# Reading a minibinder interface with a DUF4148 protein

The starting design is a 67-residue minibinder that rests two helices and their connecting loop against a helix and adjoining loop of its target, a DUF4148 domain-containing protein from Pseudomonadota.

Target sequence: MTVSKFALALAAGVIATTAQATMPMLYEEALARSEEERIINAPIAGIENKHWFNYRIDIAEAQKELRSDLGKADDVDDLRDAWEEYAEELQEERKHYVEEMAERGYRMGTVTVVE

Starting binder: QKKYSPEELKVMRTLLDMIKEGDFDFDVPEGVQLSPKDQLFVNTYLKLKKIGKEPAAAELEAILKAQ

All structures here are computed, and every effect on binding is a call from a model's assessment of the interface, not a measurement.

The binder's first helix brings T14 and M18 to the target's stretch from E48 to F53. Its loop runs along the target helix from K50 to K64, and its second helix sets F41 against target F53, with salt bridges from K37 to target E48 and D38 to target R56. Each mutant is made from, and compared with, the best design so far, called the reference.

## Around target E48

What does D17->R do in the binder's first helix? It is predicted to be helpful, and the mutant becomes the reference. The aspartate has no stable partner, whereas arginine hydrogen-bonds to the backbone of target E48, plausibly thanks to its reach and donor groups. Binder T14 gives up its own bond to that backbone, and binder K10 gains a salt bridge with the same glutamate.

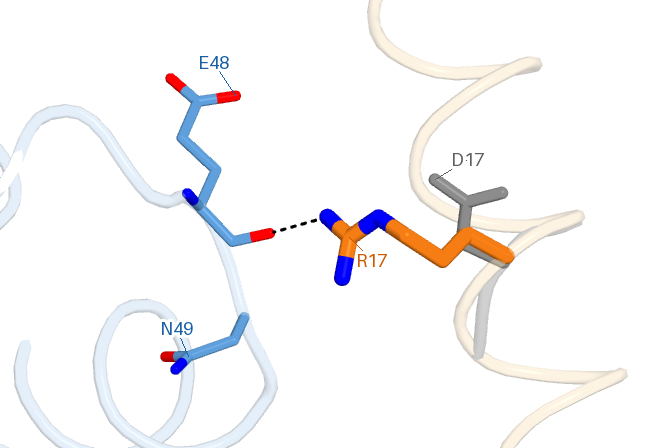
D17->R near target E48 and N49, with the old binder overlaid on the new pose, the old side chain gray, the new one orange and target residues blue. Here and below, any dashes link polar atoms that lie close in one sampled model; the text follows the consensus of the predictions, so the two can differ.

How does Q33->K fare together with K37->E? The pair is predicted to be very harmful. Binder position 33 leaves target R67 and only grazes target A60, while position 37 trades its salt bridge with target E48 for a like charge nearby. Repulsion is a likely contributor, though it is not tested alone.

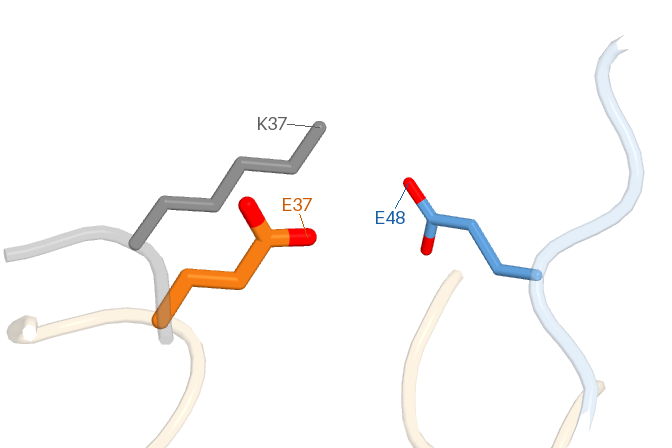
K37->E beside target E48.

## The loop and its flanking helices

What if the binder loop takes D23->Q and D27->G? The prediction is very harmful. In the reference, D23 forms a salt bridge with target K50 and D27 brushes target I57. The mutant cannot be placed reliably, so there are no new contacts to explain the result.

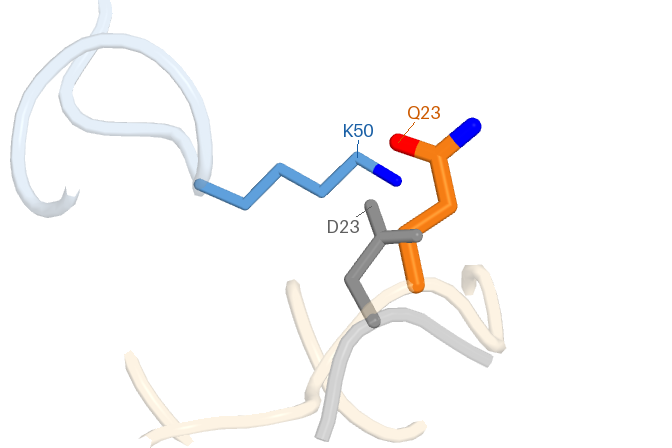
D23->Q beside target K50.

And Q33->K with A58->P, in the binder's third helix? This too is predicted to be very harmful. Position 33 again loses its packing on target R67, while position 58 makes no lasting contact in either form. Suspicion falls on the shared lysine, but proline could also disturb its helix.

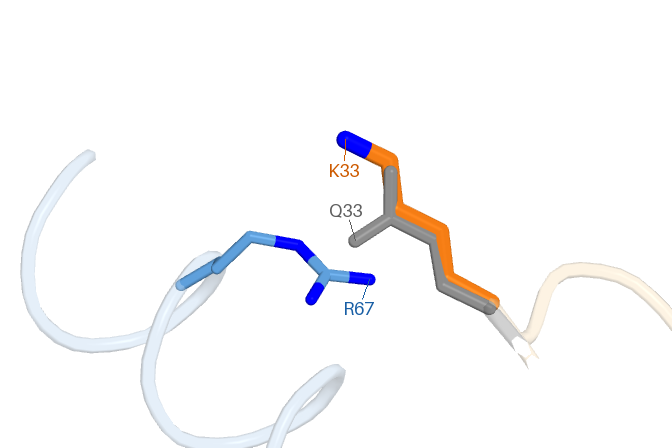
Q33->K with target R67.

What comes of combining M18->E, V32->L and D38->W? Together they are predicted to be severely harmful, leaving no trustworthy pose. The reference uses M18 against target N49 and F53, V32 against target A60 and E61, and D38 against target R56. With all three changed, this mutant cannot assign blame.

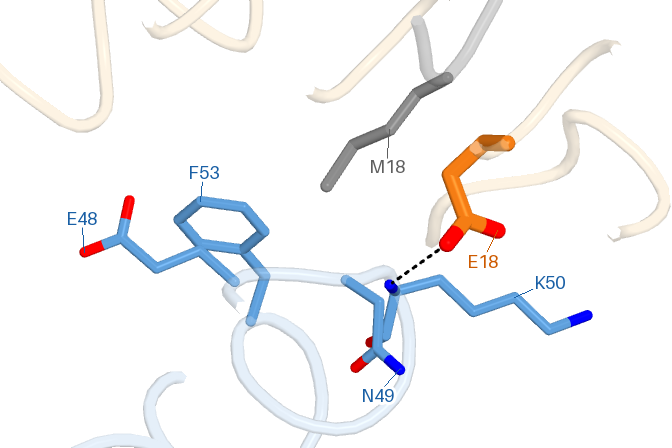
M18->E among target E48, N49, K50 and F53.

How about K10->R with F26->M? This pair is predicted to be helpful, and both replacements enter the reference. Position 10 loses its salt bridge with target E48, and M26 keeps target K50 and N54 but lets go of target F53. Around target K50, binder M18 gains packing, D25 gains a salt bridge, and D23 exchanges its salt bridge for a backbone hydrogen bond. Flexible methionine may let the loop settle better, although neither replacement is isolated.

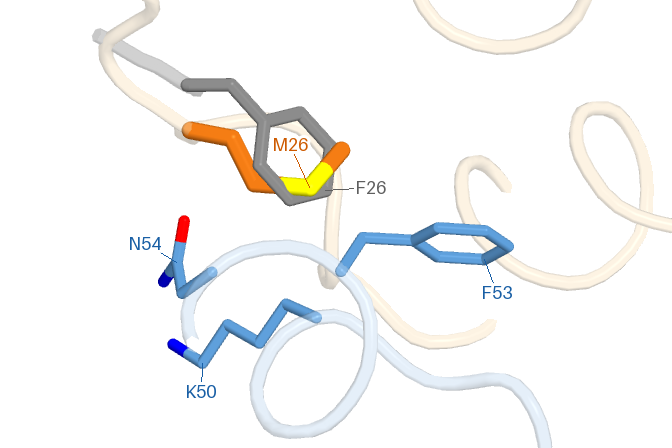
F26->M with target K50, F53 and N54.

## Along the target helix

What follows from E30->D and F41->M? The mutant is predicted to be harmful. Binder position 30 keeps its backbone hydrogen bond to target K64, and position 41 still meets target F53. However, binder D25 loses its bridge to target K50 and binder L34 leaves target A60. Methionine may also match the target's aromatic ring less well than phenylalanine does.

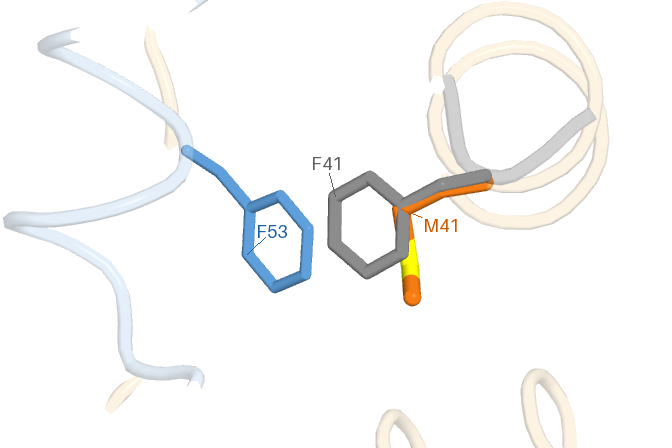
F41->M against target F53.

Where do V11->A, D23->E and S35->P take the design? They are predicted to be harmful as a set. Position 11 stays out of steady contact, E23 holds target K50 as aspartate does, and position 35 still skims target R56. Binder V32 loses target E61 while M26 gains target F53, so the contacts offer little explanation.

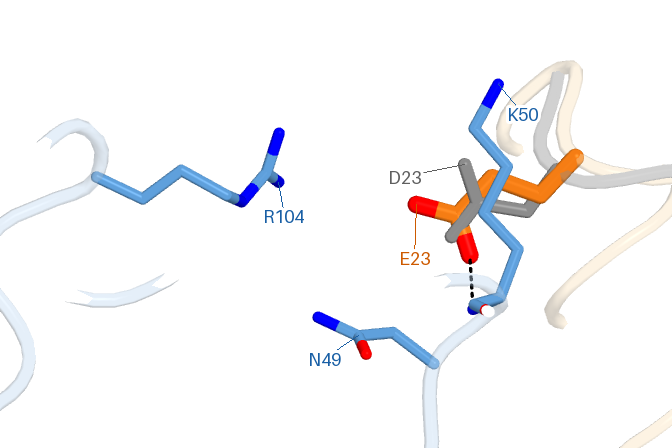
D23->E with target N49, K50 and R104.

What happens with two tyrosines, T14->Y and G31->Y? A very harmful effect is predicted. Binder T14 lies against target F53 and G31 just reaches target K64, but the mutant has no dependable placement. Crowding by the rings or lost loop flexibility could be responsible.

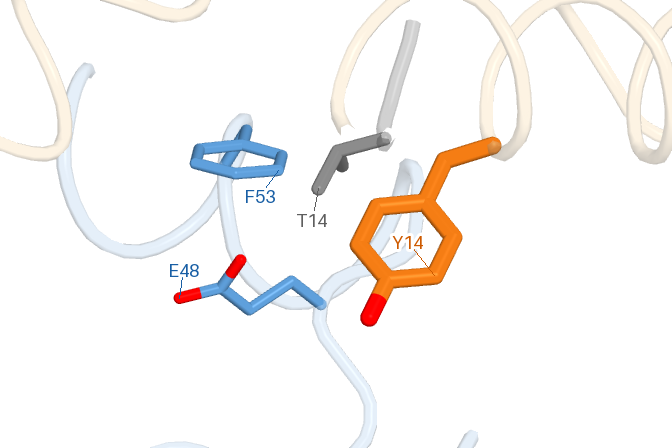
T14->Y near target E48 and F53.

How are R17->K, D25->N and F41->L received? They are predicted to be very harmful, despite their chemical modesty. Lysine loses arginine's bond to the backbone of target E48, and neutral asparagine loses the salt bridge with target K50. Leucine still touches target F53. The missing polar links are a reasonable explanation, though losing the ring may matter too.

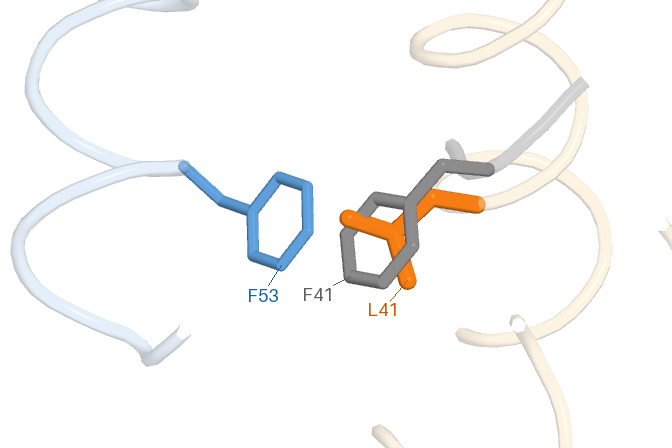
F41->L against target F53.

What about T14->R alongside D38->N? The pair is predicted to be strongly harmful, and its position on the target is uncertain. It puts a long, charged side chain where threonine meets target F53 and removes the charge that pairs with target R56. Either could be costly.

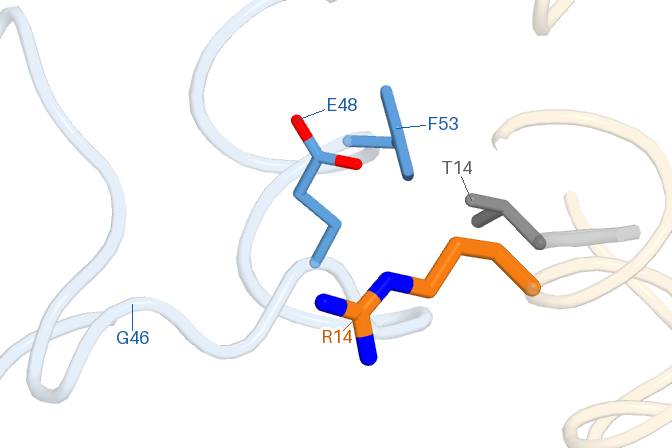
T14->R near target G46, E48 and F53.

## The far end of the binder loop

What does S35->P do alone? It is predicted to be harmful. Serine and proline both make only glancing contact with target R56, but binder T14 loses its packing on target F53. Proline may act indirectly by constraining the backbone before the second helix, which could also account for the earlier triple mutant containing it.

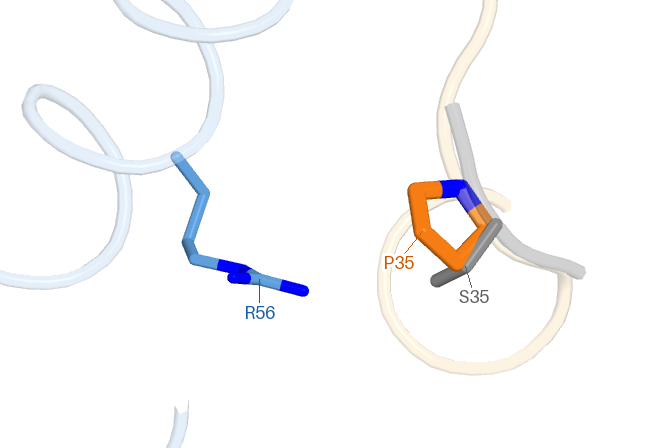
S35->P beside target R56.

And G31->E, next to target K64? This replacement is also predicted to be harmful. Glycine hardly touches that lysine, and E31 gains a backbone hydrogen bond to it, but binder E30 loses its own. Binder D25 and L34 also release target K50 and A60, respectively, so the new bond seems to cost more than it returns.

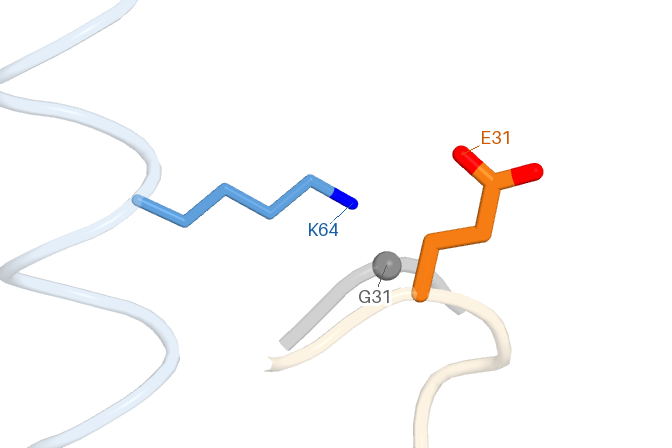
G31->E beside target K64.

## Around target K50 and R56

What is the effect of M18->E by itself? The prediction is very harmful. Methionine covers target N49, K50 and F53, whereas glutamate keeps only target K50, hydrogen-bonding to its backbone. Binder T14 also comes off target F53. A polar bond apparently cannot substitute for nonpolar cover over this ring.

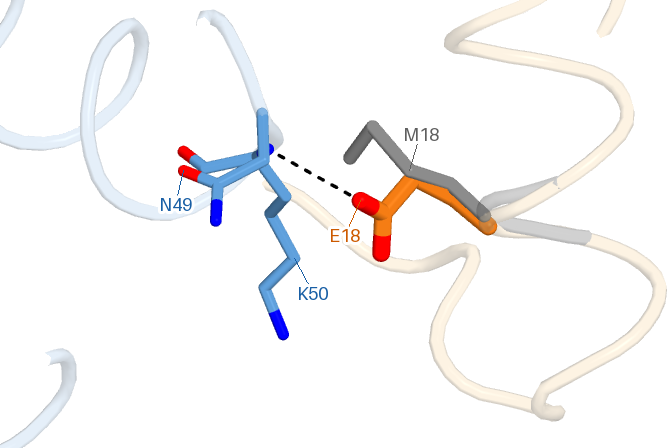
M18->E near target N49 and K50, with the old binder overlaid on the new pose.

How do K3->N, D23->E and V32->L work together? They are predicted to be helpful, and all three join the reference. Position 3 has no stable target contact before or after. The longer E23 keeps its hold on target K50 and adds packing on target N49, while L32 meets target A60 and E61 as valine does. Better filling of these sites may explain the gain, but no replacement earns sole credit, and D23->E and V32->L each appear in a mutant predicted to be harmful.

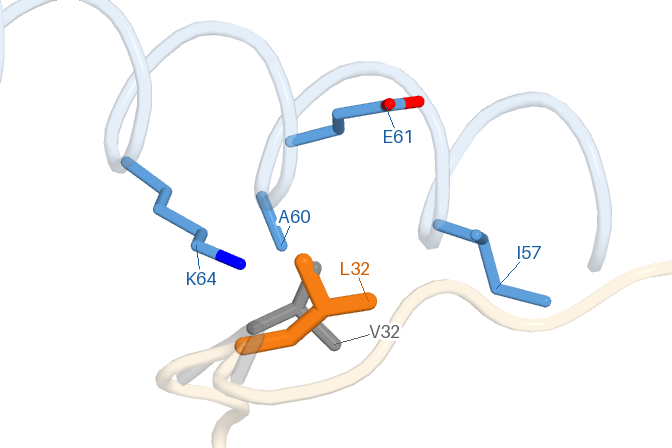
V32->L with target I57, A60, E61 and K64.

What if G31->S accompanies D38->L and F41->L? The combination is predicted to be very harmful. S31 gains a backbone hydrogen bond to target K64 and L41 stays on target F53, while L38 touches target R56 without a salt bridge. The lost charge pairing is a likely factor, along with loop packing lost at target K50, A60 and R67.

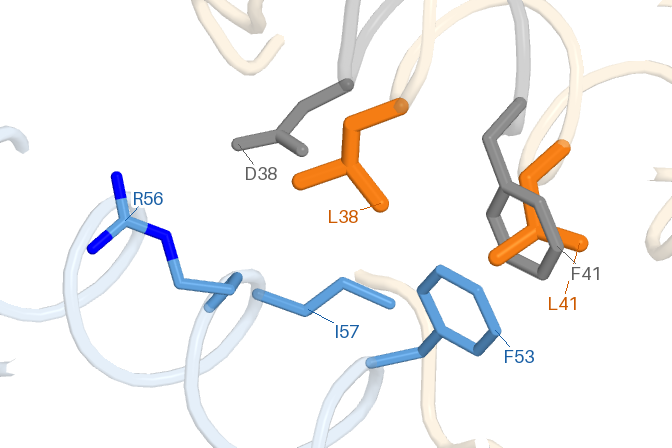
D38->L and F41->L with target F53, R56 and I57.

What does D38->W do on its own? It is predicted to be very harmful. Tryptophan spreads over target W52, F53 and R56 but cannot form aspartate's salt bridge. Binder K37 also loses its bridge to target E48, and binder V42 leaves target I57. This suggests that charge and fit matter more here than added surface.

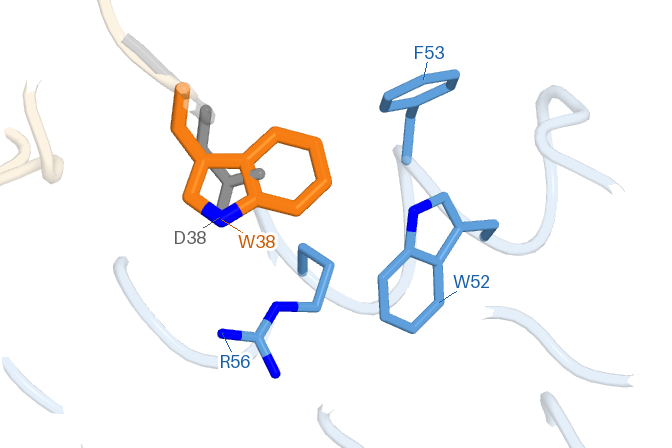
D38->W with target W52, F53 and R56.

## The whole interface

The best design carries K3->N, K10->R, D17->R, D23->E, F26->M and V32->L. It is predicted to be far better than the start, with a confidently modelled interface.

Final binder: QKNYSPEELRVMRTLLRMIKEGEFDMDVPEGLQLSPKDQLFVNTYLKLKKIGKEPAAAELEAILKAQ

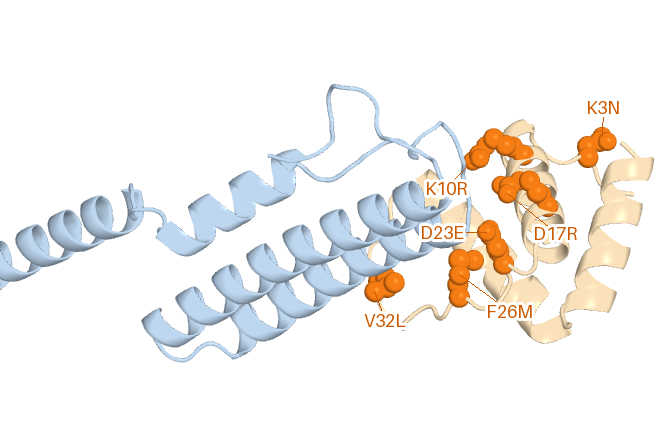
The final complex, with the target pale blue, the binder pale orange and side chains that differ from the start as orange spheres.

So what does this target want from a binder? The predictions favor nonpolar cover over target F53, supplied by a small T14, a flexible M18 and an aromatic F41. Around it they favor complementary charges: D38 for target R56, D25 for target K50, and K37 for target E48, which R10 also pairs with in the final model. Long polar side chains reach the target backbone, R17 at target E48 and E23 at target K50. In the binder loop, M26 and L32 provide nonpolar packing along the target helix, and Q33 rests on target R67.

The predictions disfavor glutamate at binder position 18 or 31, proline at 35 and tryptophan at 38, each tested alone. With less certainty, since the evidence comes from combined replacements, they also argue against bulk at 14, lysine at 33, an acid at 37, other neutral residues at 38 and giving up the ring at 41.